# Design review: a minibinder for an Actinomycetota PH domain-containing protein

The target is a PH domain-containing protein from Actinomycetota, or possibly one domain of it.

Target sequence: MRPWEPGTPMFTPRKVPTVAIRDKMRANAAHVLQPGENIQAVFGAQTTSQYFALISYWIIIFSNAYRVVVVTDRRILVCRSGRMRMTPVNEVLRELPRNTRIGPPSGLWWRCETLGERLYVHKRFHKDVNAADGVTAS

Starting binder sequence: SMYYYFDNFQKESDKILSDFKSGKLSKKRAIDLLVHAFYEAIFDYAQEVDNTGNGDTEEFDKKVMKLAGLAWKYLIKIYKKIQ

Structure prediction before any mutation:
């Protein structure tokens, strides 16, 4: 990666990597952590089923809320995120024991029932869910 | 730009419709893929806006809502052809 050469026009209209979303979520989560607490996984979720898009554009705009799930070496935090932006980590809505099994996820949008509310997890985050569950197998 | 993500969504939607009409996809699977493609375009653009913007929430919302509106109109157009 990184073949950047001085003087080379390296700007391409490419998708921003998913790693950048996770890095932002991790950075934004710092204020909810205890001293010495380490993040093992982060992933986004939304509170509204994706199929409501077929009913009304306004449901997408006004009824949906994002969550950032922060999995640490001590606990699982379900945090309020933005209305349209999925990377802010605001207040902790819920804390669960670290040994809570989150997944396994499946499909294109996974309906998660294990985190204290019904959440819909886009496939782009399914490996993060699996990684979190893999660590708890200790 | 927004139009890169919208163009990609249109192409994906057209392919899904074509695959449905040719019998490669069931109605249910075509709808699932269509809705997935819609959100993927919005998430990818939202990620770009978030990474290249100044953190202003109102500007972010305005940009992402513009794509969502355009993509939604096309989503419904294709959905009606699948039903």

All structures and outcomes here are computed predictions, not laboratory measurements.

## 1. Leu33Val

Leu33Val, in binder helix 2, leaves predicted affinity about the same. Either side chain only grazes target Leu108, so shortening it probably costs little. The starting design is retained.

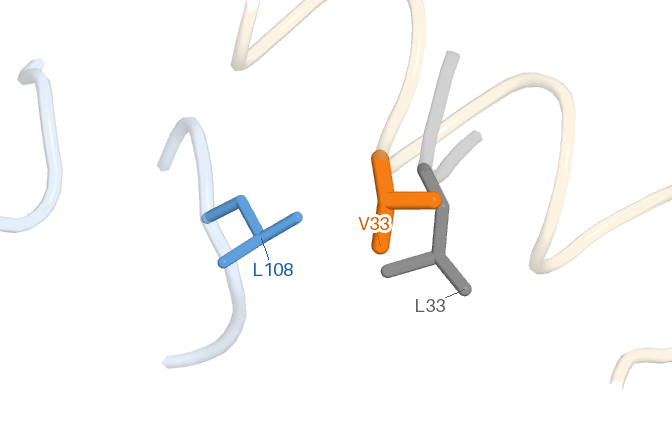
Leu33Val beside target Leu108, with the old side chain gray, the new one orange and the target blue. Only one of the repeated predictions is pictured each time, with dashes for its possible hydrogen bonds; the text follows the consensus of the predictions, so the two can differ.

## 2. Gln47Tyr

With Gln47Tyr in helix 2, predicted affinity rises. The tyrosine gives up glutamine's hydrogen bond to the target Pro17 backbone, but keeps contact with target Val16 and Ile21 and adds Ala20. A ring appears to suit this nonpolar patch, and the mutant becomes the best design so far.

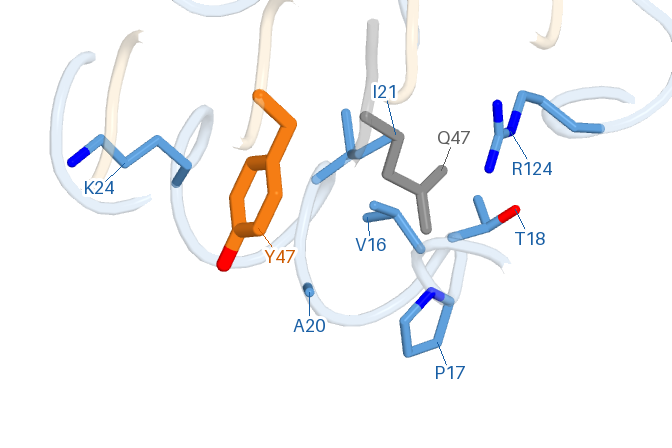
Gln47Tyr with target Val16, Pro17, Ala20 and Ile21.

## 3. Tyr39Trp

The helix 2 replacement Tyr39Trp ranks about level with the best design so far. Tryptophan keeps tyrosine's contacts with target Gln50, Ala53 and Trp109, reaches Gln46 and Ile60, and hydrogen-bonds to the Gln50 backbone. The extra contacts bring no clear benefit, and Tyr39 stays.

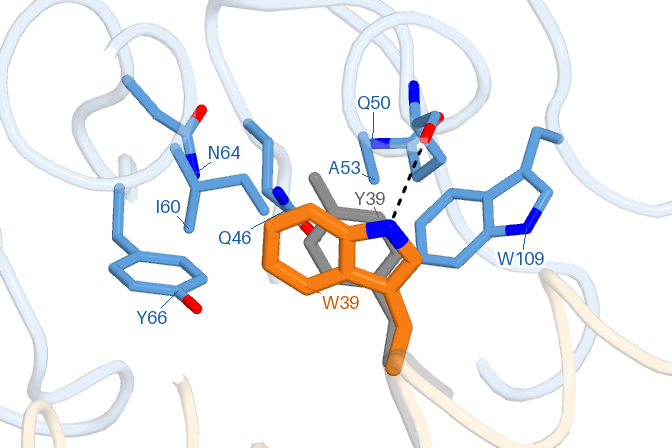
Tyr39Trp among target Gln46, Gln50, Ala53, Ile60 and Trp109.

## 4. Ala46Gln

Predicted binding is essentially unchanged by Ala46Gln in helix 2. Glutamine still touches target Arg85 and adds packing and a backbone hydrogen bond with target Met84. Losses elsewhere, including binder Tyr39 against target Ala53, may cancel the gain. Alanine is kept.

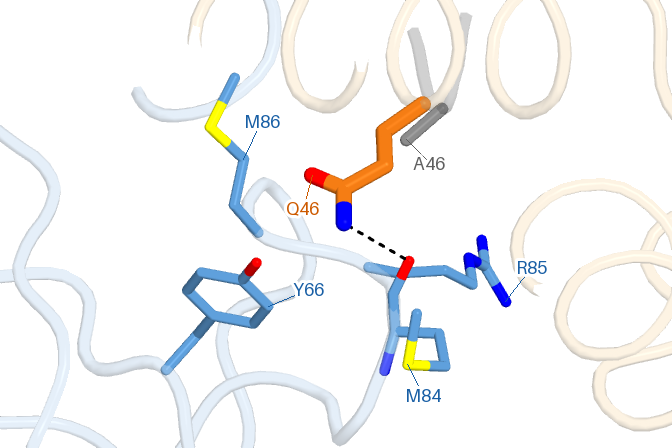
Ala46Gln near target Met84 and Arg85.

## 5. Gly69Phe

Gly69Phe, in helix 3, is predicted to stabilize the complex. Glycine hardly reaches Tyr57 in a target loop, whereas phenylalanine rests against it. Aromatic packing is a likely reason, and removing a flexible glycine may also steady the helix. Phe69 is carried forward.

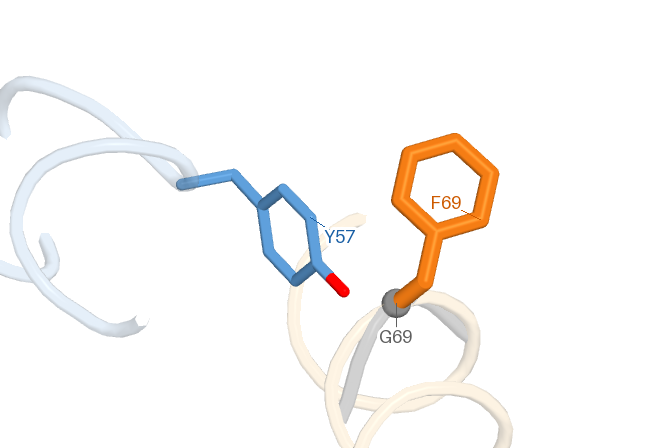
Gly69Phe beside target Tyr57.

## 6. Glu40His

The Glu40His mutant ranks worse. In helix 2, glutamate forms a salt bridge with target Lys15 and touches His122, while histidine simply lies against target Lys15 and Arg124. This basic patch probably prefers a negative charge, so Glu40 remains.

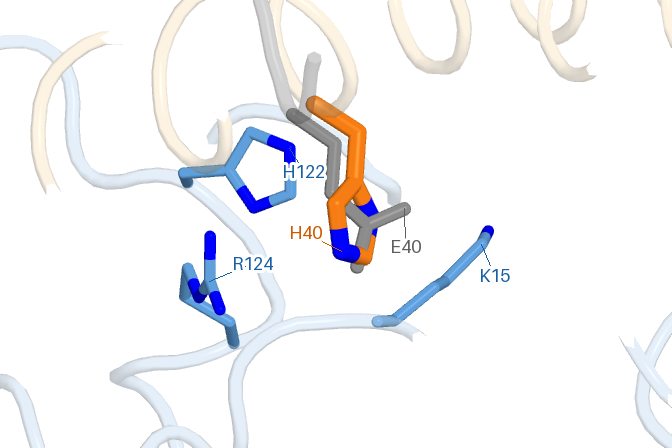
Glu40His with target Lys15, His122 and Arg124.

## 7. Asp50Glu

Predicted affinity falls with Asp50Glu in helix 2. Both acids form a salt bridge with target Arg85 and a hydrogen bond with Thr87, but packing shifts from target Arg85 to Lys24. The longer, more flexible side chain may hold these bonds less comfortably. Asp50 stays.

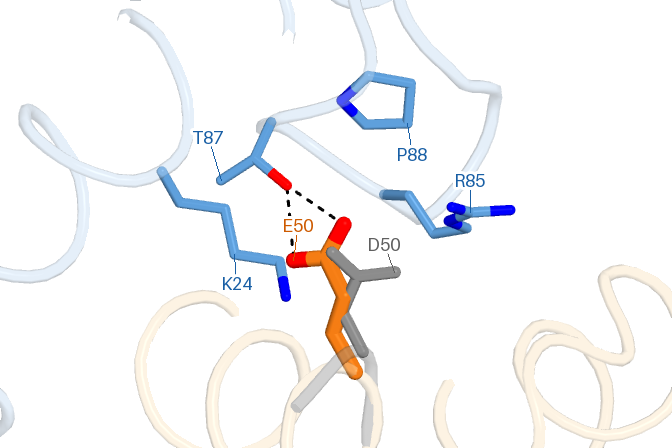
Asp50Glu near target Lys24, Arg85 and Thr87.

## 8. Asp44Pro + Leu75Met

Asp44Pro + Leu75Met is predicted to destabilize the complex severely. Proline loses aspartate's salt bridge to target Arg124 and hydrogen bond to the Val16 backbone, and may distort helix 2. In helix 3, methionine preserves leucine's contacts with target Ala53 and Leu54. Proline is the likelier cause, though it is not tested alone. Both replacements are dropped.

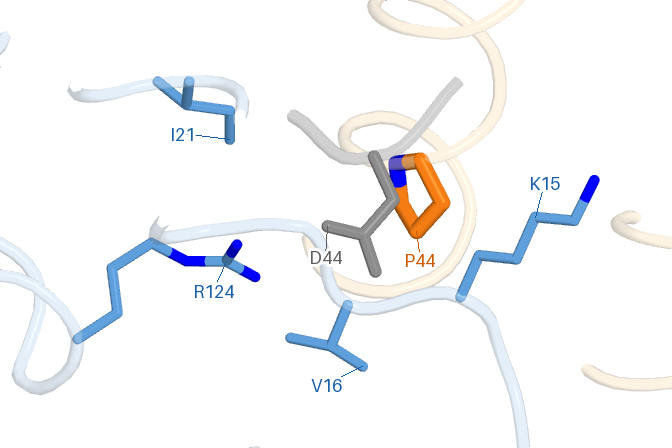
Asp44Pro with target Lys15, Val16 and Arg124.

## 9. Ala41Tyr

The calculation disfavors Ala41Tyr in helix 2. Alanine makes no consistent target contact, and tyrosine only brushes target Lys15, so the direct contacts do not explain the decline. Ala41 is retained.

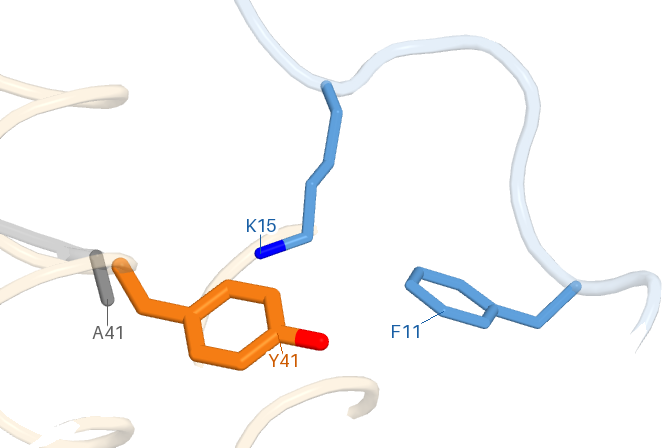
Ala41Tyr near target Phe11 and Lys15.

## 10. His36Asp + Tyr39Trp

His36Asp + Tyr39Trp, both in helix 2, is predicted to boost binding. Aspartate keeps a hydrogen bond to target His122 but sheds histidine's packing there and against Leu108. Tryptophan trades contact with target Trp109 for Ile60 and hydrogen-bonds to the Gln50 backbone. Tyr39Trp alone is neutral in mutant 3, so the gain may come from Asp36 or depend on the combination. The pair is carried forward.

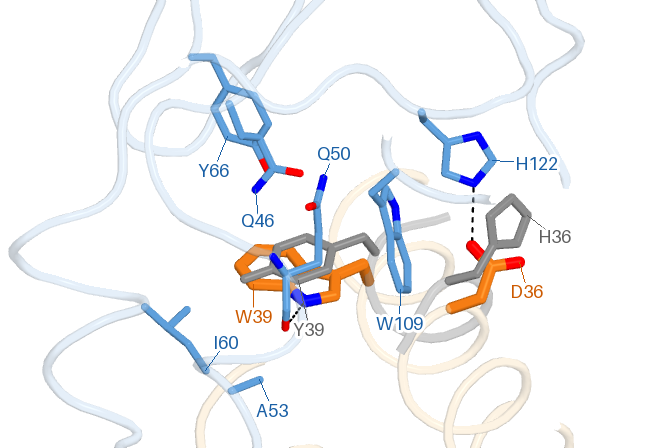
His36Asp + Tyr39Trp with target Gln50, Ile60, Trp109 and His122.

## 11. Asp32Trp + Trp39His

Predicted affinity falls sharply with Asp32Trp + Trp39His in helix 2. Binder position 32 loses its hydrogen bond and packing with target Tyr51 and meets Leu108 instead. The smaller His39 touches target Trp109 and His122 but gives up Ala53, Ile60 and the Gln50 backbone bond. Either set of losses could be responsible, and neither replacement is kept.

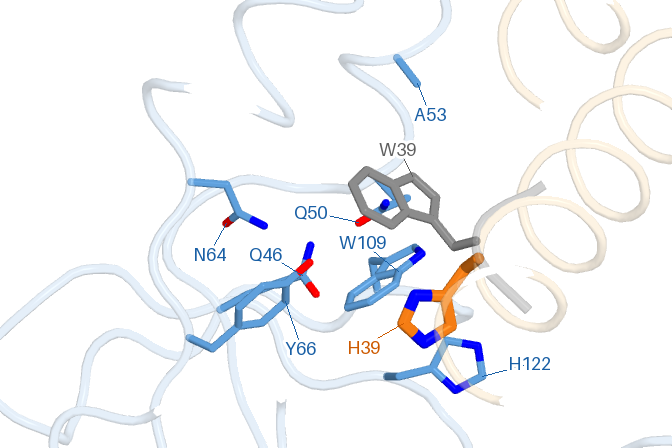
Trp39His among target Gln50, Ala53, Trp109 and His122.

## 12. Ala46Glu

Ala46Glu is predicted to diminish binding. Where alanine only skims target Met84, glutamate lies against Met84 and Tyr66 and hydrogen-bonds to the latter. Since the similarly sized glutamine is tolerated, the cost may lie in partly burying a charge. Alanine stays.

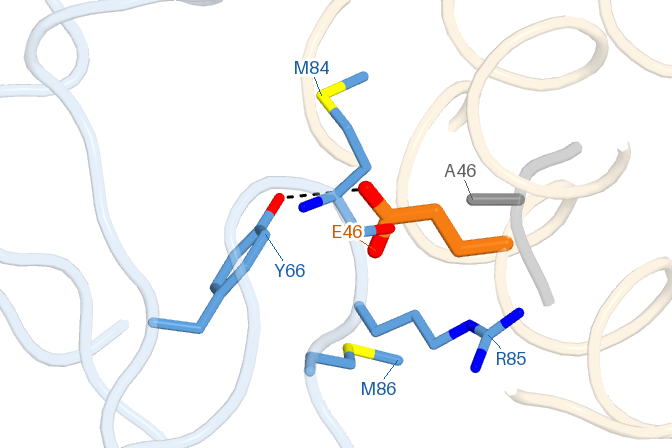
Ala46Glu near target Tyr66 and Met84.

## 13. Phe69Tyr

Phe69Tyr makes little difference to predicted affinity. Both rings sit against target Tyr57, and the hydroxyl finds no new target partner. The best design so far keeps Phe69.

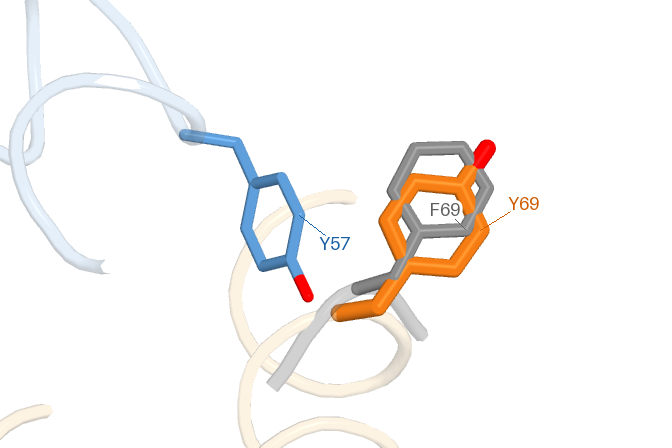
Phe69Tyr beside target Tyr57.

## 14. Glu12Lys + Asp61Leu

The Glu12Lys + Asp61Leu mutant ranks far worse. Reversing the charge in helix 1 removes a salt bridge to target Arg14. In helix 3, leucine touches target Met84 as aspartate does, but removes an acid near an arginine-bearing target loop. Both replacements may weaken charge complementarity, and the pair is discarded.

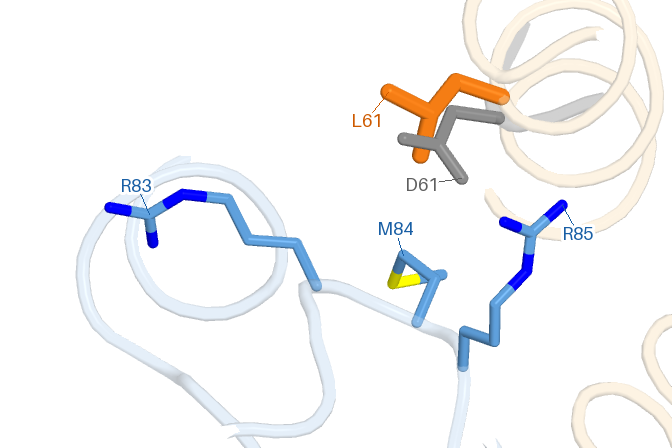
Asp61Leu with target Arg83, Met84 and Arg85.

## 15. Val35Lys

Val35Lys, in helix 2, is strongly disfavored by the calculation. Lysine keeps valine's contacts with target Gln50 and Leu54, but binder Asp32 loses its hydrogen bond to target Tyr51. A long, charged side chain probably fits poorly against the nonpolar leucine. Val35 remains.

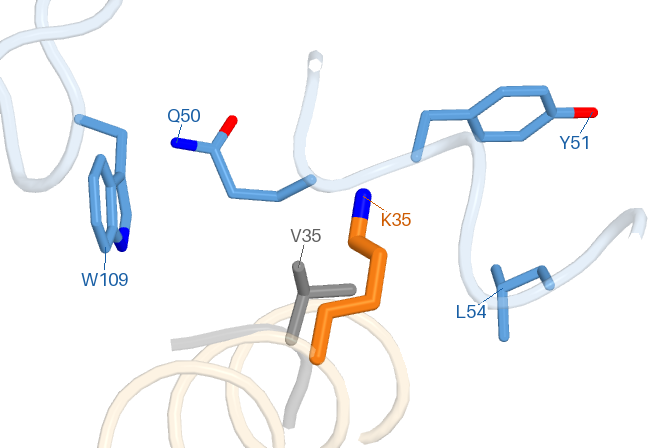
Val35Lys near target Gln50, Tyr51 and Leu54.

## 16. Trp39Leu + Phe69Val

Trp39Leu + Phe69Val is predicted to diminish binding greatly. Leucine loses the hydrogen bond to the target Gln50 backbone and exchanges target Ala53 and Ile60 for Tyr57 and Trp109. Valine loses phenylalanine's contact with target Tyr57, and binder Met65 no longer hydrogen-bonds to that residue. The smaller side chains seem to fill this region poorly, though their effects cannot be separated. Both aromatics stay.

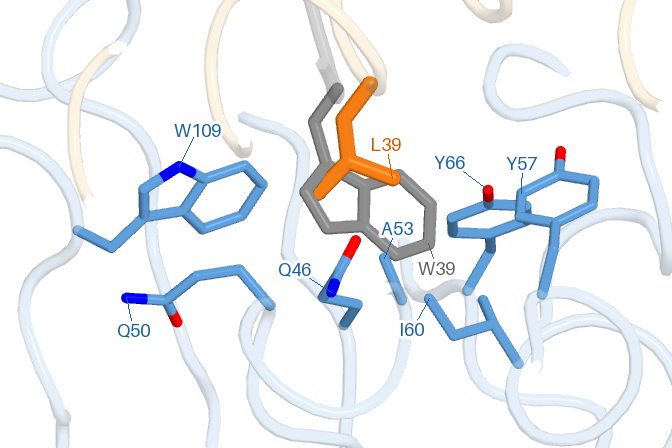
Trp39Leu among target Gln50, Ala53, Tyr57, Ile60 and Trp109.

## 17. Thr57Asp + Ala71Leu

The calculation favors Thr57Asp + Ala71Leu in helix 3. Aspartate turns threonine's glancing contact with target Arg85 into a salt bridge, and binder Asp36 and Glu40 gain salt bridges to target Lys123. Binder position 71 has no consistent target contact before or after. Charge pairing is a plausible reason, but leucine could also help within the binder. Both replacements are kept.

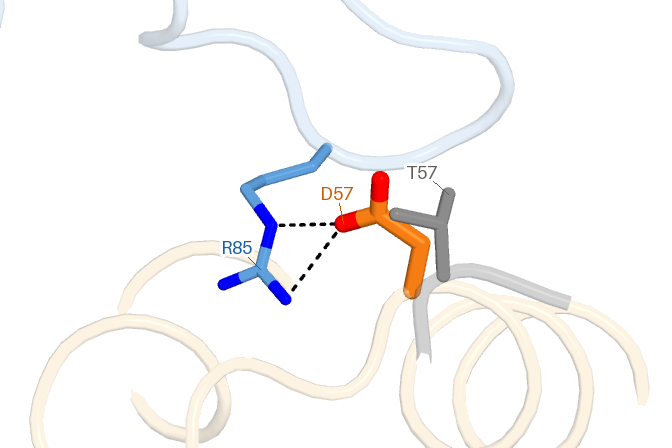
Thr57Asp beside target Arg85.

## The resulting design

Mutant 17 is the best overall and ranks far better than the start. It carries His36Asp + Tyr39Trp + Gln47Tyr + Thr57Asp + Gly69Phe + Ala71Leu, and its interface is predicted with confidence.

Final binder sequence: SMYYYFDNFQKESDKILSDFKSGKLSKKRAIDLLVDAFWEAIFDYAYEVDNTGNGDDEEFDKKVMKLAFLLWKYLIKIYKKIQ

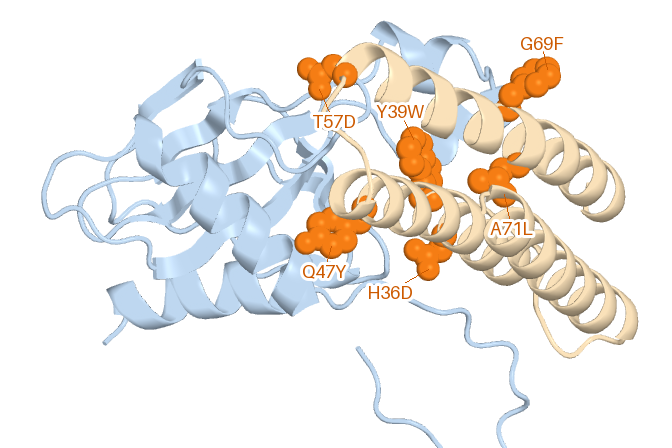
The final complex, with the target pale blue, the binder pale orange and side chains that differ from the start as orange spheres.

## What the predictions favor

The predictions favor acidic side chains facing the target's basic patches. Binder Asp36, Glu40 and Asp44 meet the region formed by target Lys15, Lys123 and Arg124, while binder Asp50 and Asp57 pair with target Arg85. At position 50, aspartate is preferred to glutamate.

Aromatic rings are favored at binder position 47, against target Val16, Ala20 and Ile21, and at position 69, where phenylalanine or tyrosine covers target Tyr57. Binder position 39 accepts tryptophan or tyrosine. The small nonpolar Val35 sits against target Leu54, and binder Asp32 hydrogen-bonds to target Tyr51. Binder Phe38, Phe43, Phe60 and Trp72 also support the modelled interface, though no mutant tests them.

The calculation argues against histidine at binder position 40, tyrosine at 41, lysine at 35 and glutamate at 46. With less certainty, because the evidence comes from paired replacements, it also disfavors proline at 44, tryptophan at 32, smaller side chains at 39 and 69, and loss of the acids at 12 and 61. Extra contacts alone do not reliably raise predicted affinity; matching the local charge and shape appears to matter more.